Side-chain swaps in a minibinder against a DUF4160 protein

The starting design was a helical minibinder of 76 residues, set against a DUF4160 domain-containing protein from Bacteroidota. Its first helix lay along a target helix, while a loop met a strand near the target's N-terminus. Every structure and binding effect described here came from computation, not measurement.

Target sequence: MPVILRIKGFRFFFYSDEGFEPIHIHIEKAEKRGKIWLEPEYREDYLYGFTVGEVKDIRKIIDENIETLKSAWYEYFK

Starting design: MSEREFARLFVRLHIRVVVRKARRRGASDAEMRAAAREAIGQFEPDWLRELFGPDVPRTIEQMSRRAIREVRREMQ

The binder's Phe6 and Phe10 reached nonpolar residues between the target's strand and helix, and its Glu44 paired backbone to backbone with target Arg6. Each candidate was made from, and compared with, the best design so far, called the reference.

The first candidate changed leucine 9 to glutamine and leucine 13 to phenylalanine. These leucines had rested on target Glu75 and Ala72, respectively. Predicted affinity was much lower. Gln9 only grazed Glu75, and Phe13 made scant contact with target Thr68 and Ser71, suggesting a looser fit between the helices.

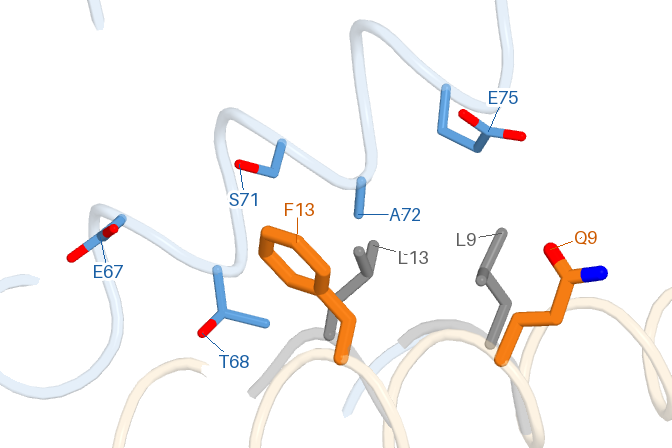
Leucine 9 to glutamine and leucine 13 to phenylalanine, with old side chains gray, new ones orange, and target residues, including Ala72 and Glu75, blue. In every panel, a dashed line is a polar contact in that particular model; the description keeps to bonds found in a majority of the models.

Next, leucine 13 to histidine was paired with glutamine 42 to glutamate, replacing residues that touched target Ala72 and Ile7. This candidate ranked far worse. It could not be placed reliably, so the contacts offered no explanation, although both swaps increased polarity beside nonpolar target residues.

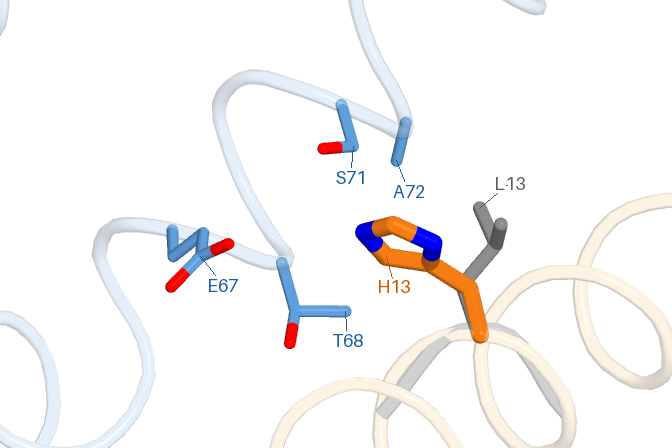
Leucine 13 to histidine, overlaid on the earlier pose beside target Thr68, Ser71 and Ala72.

Binder His14 hydrogen-bonded to target Asn65 and Thr68, and binder Trp47 lay against target Arg6. With histidine 14 to threonine and tryptophan 47 to isoleucine, the modelled interaction got weaker. Thr14 appeared too short to keep those bonds. Ile47 still met Arg6, but the binder's Glu44 lost its backbone pairing there, so either swap could have contributed.

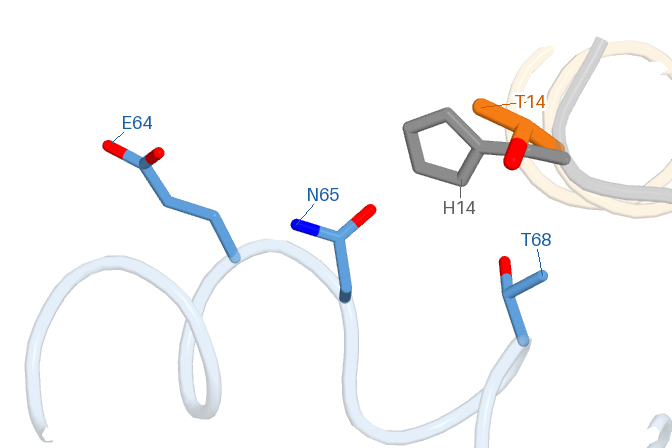
Histidine 14 to threonine beside target Glu64, Asn65 and Thr68.

Leucine 13 to valine came with glutamate 50 to leucine, altering the contact with target Ala72 and a marginal one with target Arg6. The pair was computed to be unfavorable. Val13 leaned on target Thr68 instead, and Leu50 had no consistent partner. Valine's shorter reach and lower helix propensity may have mattered.

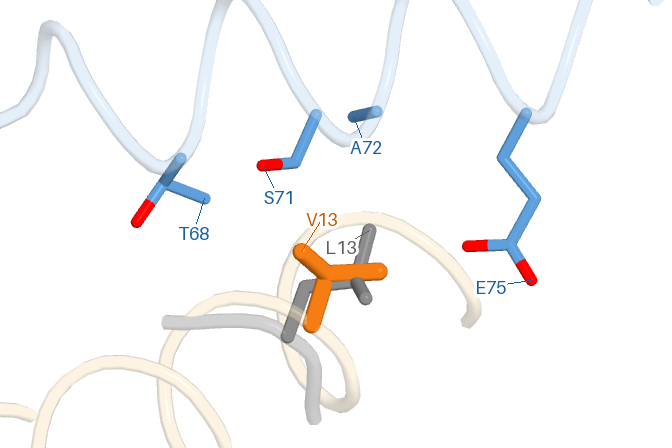
Leucine 13 to valine among target Thr68, Ser71 and Ala72.

The residues facing target Ala72 and Ile7 were changed again, this time leucine 13 to arginine and glutamine 42 to methionine. The modelled interaction became much weaker. Arg13 formed a salt bridge with target Glu75, possibly displacing binder Leu9, which lost its contact there. Met42 hardly engaged the target, and the bridge from binder Lys21 to target Glu67 disappeared.

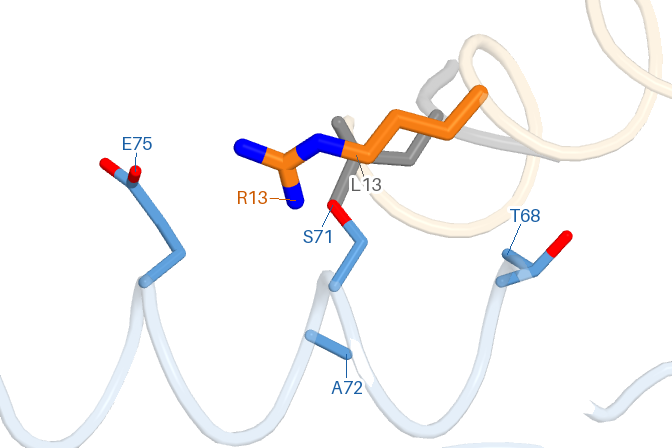
Leucine 13 to arginine near target Ala72 and Glu75.

A single swap, phenylalanine 43 to methionine, replaced a loop residue that sat on target Leu5 and Ile7. It ranked better and became the reference. Met43 kept only the Leu5 contact, and binder Lys21 lost its salt bridge, so added contacts at this position did not explain the gain. A flexible side chain may have settled more easily against the strand.

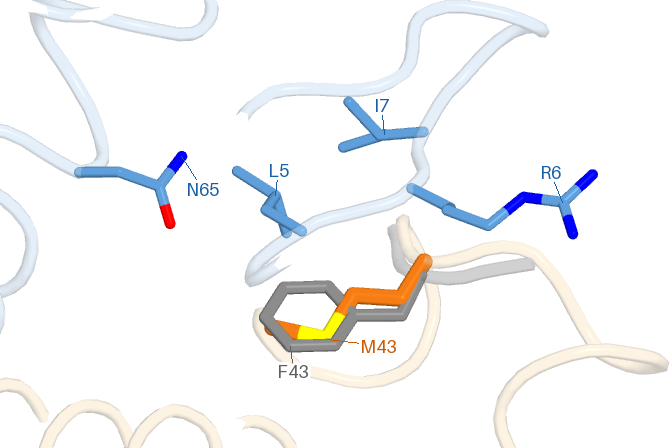
Phenylalanine 43 to methionine beside target Leu5 and Ile7.

Alanine 7 to glycine was then combined with leucine 13 to methionine. In the reference, Ala7 brushed target Val3 and Leu13 now rested on target Ser71. Predicted affinity was higher, and both swaps were carried forward. Gly7 made no lasting contact, whereas Met13 spanned target Ser71 and Ala72. Its unbranched, uncharged chain plausibly suited these small residues, though its effect was not isolated.

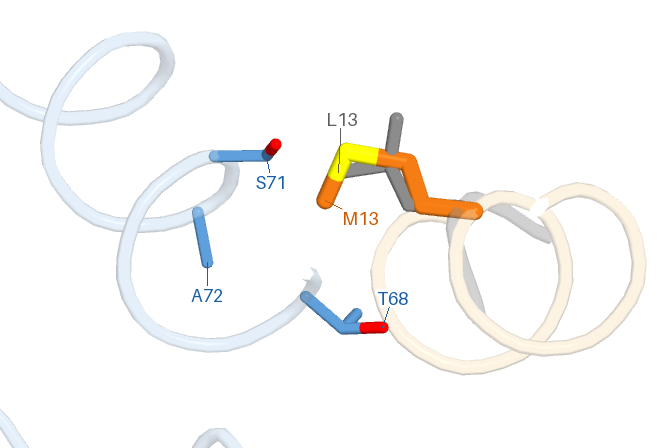
Leucine 13 to methionine against target Thr68, Ser71 and Ala72.

Another candidate joined histidine 14 to glutamine with the reversal of methionine 43 to phenylalanine. His14 had bonded to target Asn65 and Thr68, and Met43 had touched target Leu5. The ranking was essentially unchanged, and the reference stayed. Gln14 kept both bonds and added one to the backbone of target Glu64, while Phe43 regained target Ile7. A benefit from glutamine may have offset the loss of methionine.

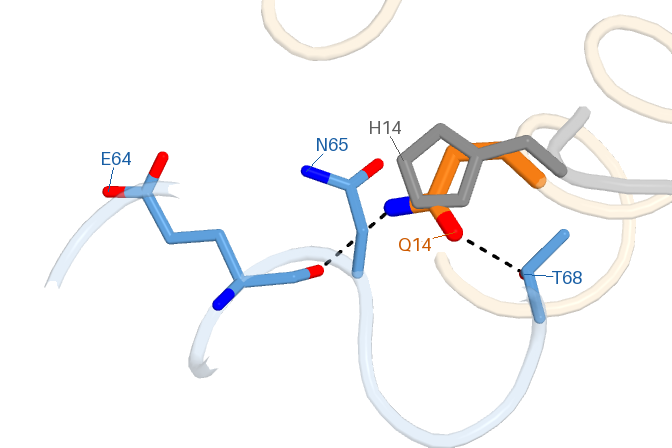
Histidine 14 to glutamine beside target Glu64, Asn65 and Thr68.

Binder Glu3 touched target Pro2 and hydrogen-bonded to the backbone of target Val3, while binder Leu9 lay on target Glu75. Swapping glutamate 3 to tyrosine and leucine 9 to lysine was computed to be strongly unfavorable. Tyr3 met target Met1 and Pro2 without the hydrogen bond, and Lys9 formed a salt bridge with Glu75. That bridge may have been poor compensation for the original side chains.

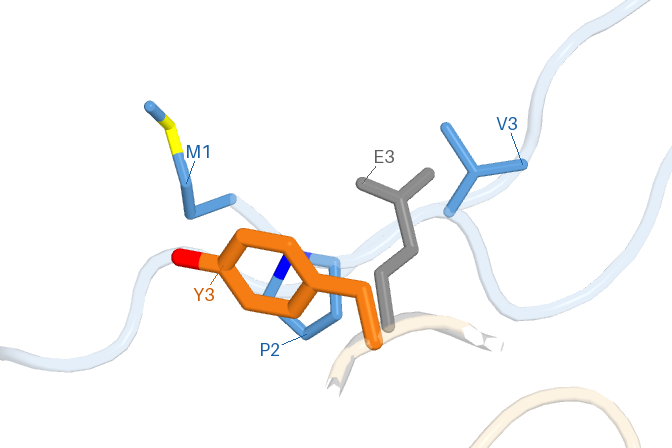
Glutamate 3 to tyrosine near target Met1, Pro2 and Val3.

Histidine 14 to tyrosine, made alone, replaced the hydrogen-bonding partner of target Asn65 and Thr68. Predicted affinity fell sharply. Tyr14 remained against both residues but bonded to neither, suggesting that this site needed well-placed polar atoms more than an aromatic ring.

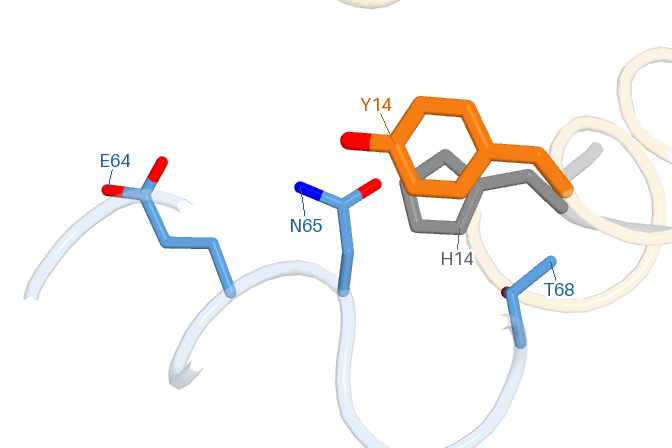
Histidine 14 to tyrosine beside target Glu64, Asn65 and Thr68.

Lysine 21 to tryptophan accompanied tryptophan 47 to valine. By then Lys21 had no regular partner, while Trp47 covered target Ile4, Leu5 and Arg6. The candidate ranked far worse. Trp21 found no partner either, Val47 reached only Arg6, and binder His14 lost its bond to target Asn65. Reduced coverage of the strand seemed the likelier cause.

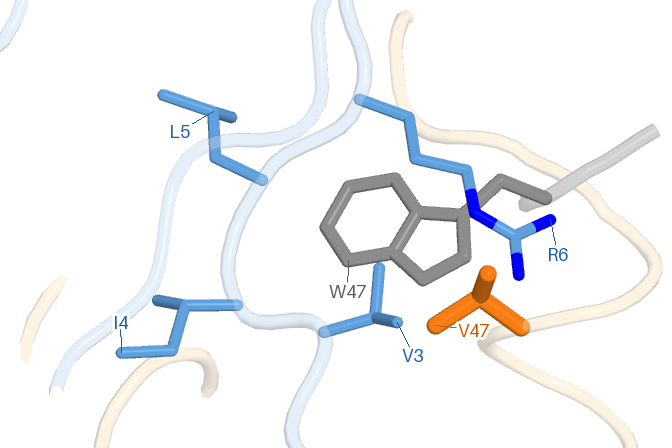
Tryptophan 47 to valine along target Ile4, Leu5 and Arg6.

Glutamate 3 to phenylalanine revisited the residue that met target Pro2 and the Val3 backbone. The modelled interaction weakened. Phe3 touched only target Met1, and its ring could not supply the hydrogen bond, which probably loosened this end of the interface.

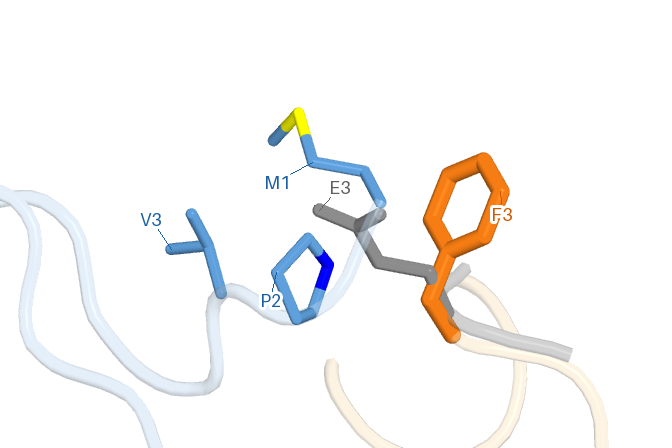
Glutamate 3 to phenylalanine near target Met1, Pro2 and Val3.

Valine 17 to leucine lengthened a side chain that rested on target Glu67. This gave a lower predicted affinity. Leu17 touched target Thr68 as well as Glu67, so the contacts did not account for the result; crowding was one possibility.

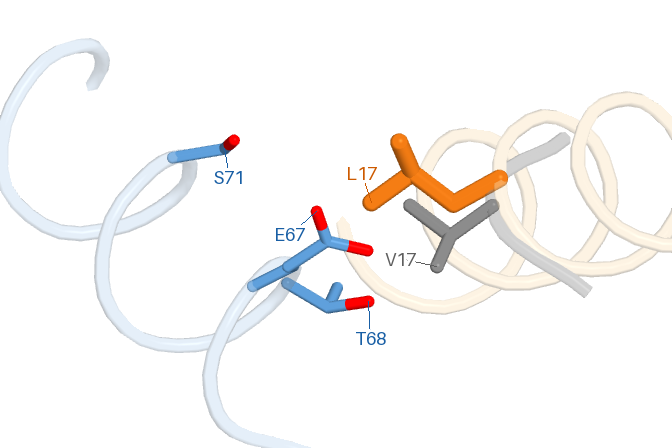
Valine 17 to leucine beside target Glu67, Thr68 and Ser71.

Binder Phe10 nestled among target Ile4, Leu5, Thr68, Leu69 and Ala72, sharing Leu5 with binder Met43. The candidate carrying phenylalanine 10 to tryptophan and methionine 43 to serine ranked much worse. No dependable binding arrangement emerged. The larger ring may not have fitted, and serine offered little nonpolar surface, but neither idea could be checked against contacts.

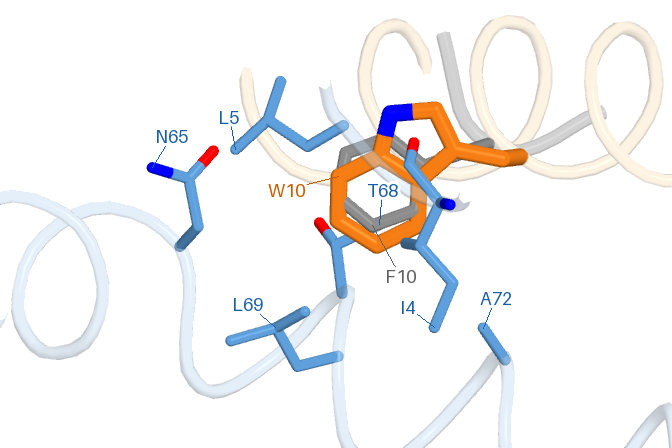
Phenylalanine 10 to tryptophan among target Ile4, Leu5, Thr68 and Leu69.

Phenylalanine 6 to leucine was tried with histidine 14 to glutamine. Phe6 had contacted target Ile4, Ala72, Glu75 and Tyr76, and His14 had bonded to target Asn65 and Thr68. The modelled interaction got stronger, making this the reference. Leu6 sat against target Pro2, Ile4 and Tyr76, and Gln14 again added the bond to the target's Glu64 backbone, although binder Glu3 lost its own hydrogen bond. The glutamine bond, an easier fit for leucine, or both could have been responsible.

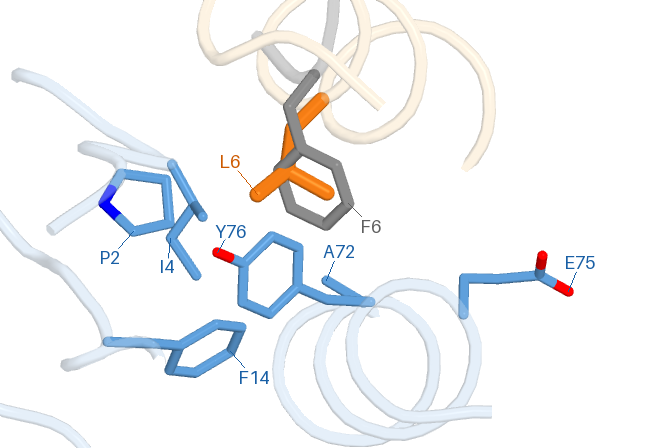
Phenylalanine 6 to leucine among target Pro2, Ile4, Ala72 and Tyr76.

Glutamate 44 to tyrosine altered a residue that held target Arg6 by backbone pairing and a salt bridge, touched target Ile7, and bonded to the target's Gly9 backbone. The swap was computed to be highly unfavorable. Tyr44 retained only the backbone pairing and packing with Arg6, implying that the carboxylate's interactions were important.

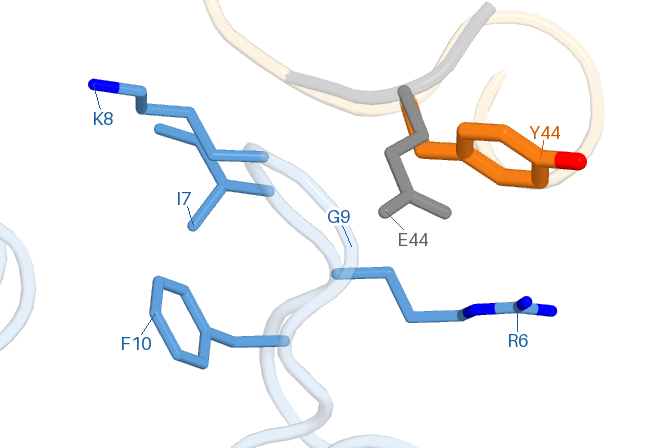
Glutamate 44 to tyrosine beside target Arg6, Ile7 and Gly9.

Phenylalanine 10 to leucine shrank the side chain lying among target Ile4, Leu5, Asn65, Thr68 and Leu69. Predicted affinity was far lower. Leu10 no longer reached Asn65 or Leu69, and presumably left the pocket between strand and helix underfilled.

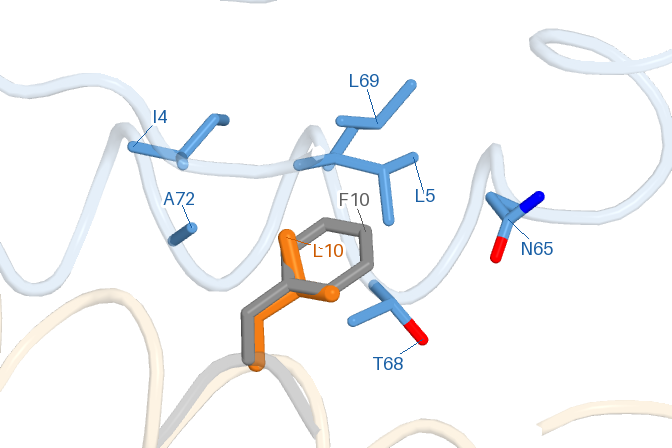
Phenylalanine 10 to leucine among target Ile4, Leu5, Asn65, Thr68 and Leu69.

In the loop, methionine 43 to phenylalanine was paired with glutamate 44 to aspartate. Met43 had touched target Leu5, and Glu44 had engaged target Arg6, Ile7 and Gly9. The candidate ranked about level with the reference and was not adopted. Phe43 added Ile7, while Asp44 lost the salt bridge but gained a bond to the target's Lys8 backbone. Binder Glu50 bridged to Arg6 instead, so gains and losses may have cancelled.

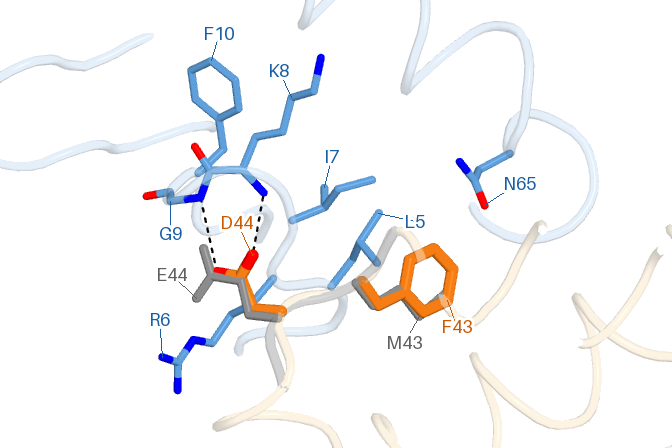
Methionine 43 to phenylalanine and glutamate 44 to aspartate along target Leu5, Arg6, Ile7, Lys8 and Gly9.

The best design overall carried phenylalanine 6 to leucine, alanine 7 to glycine, leucine 13 to methionine, histidine 14 to glutamine and phenylalanine 43 to methionine. It ranked far better than the start, and its interface was predicted with confidence.

Final design: MSERELGRLFVRMQIRVVVRKARRRGASDAEMRAAAREAIGQMEPDWLRELFGPDVPRTIEQMSRRAIREVRREMQ

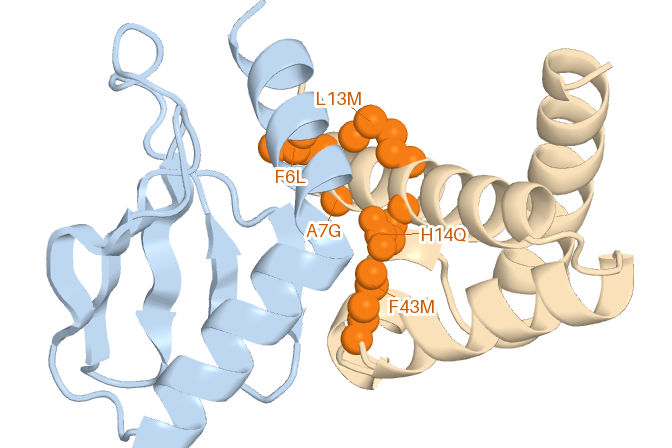
The final complex, with the target pale blue, the binder pale orange, and side chains that differ from the start as orange spheres.

On the binder's first helix, the predictions favored phenylalanine at position 10, filling the space between the target's Ile4, Leu5, Thr68 and Leu69. Position 14 called for a side chain able to hydrogen-bond to target Asn65 and Thr68, with glutamine also reaching the Glu64 backbone. Leucine at 6, against target Pro2, Ile4 and Tyr76, and methionine at 13, across target Ser71 and Ala72, were favored, though each arrived with a second swap. Binder Glu3, Leu9 and Val17 were best left in place.

Along the target strand, the predictions favored methionine at binder position 43, an acidic residue at 44 with its backbone paired to target Arg6, and a broad tryptophan at 47. They argued against aromatic replacements at binder positions 3, 14 and 44, and against leucine at 10 or 17. Less directly, paired swaps cautioned against tryptophan at 10, polar or charged residues at 9 and 13, and smaller residues at 47. Neither candidate that added a salt bridge to target Glu75 was favored, suggesting that close fit and well-placed hydrogen bonds counted for more than added charge pairs.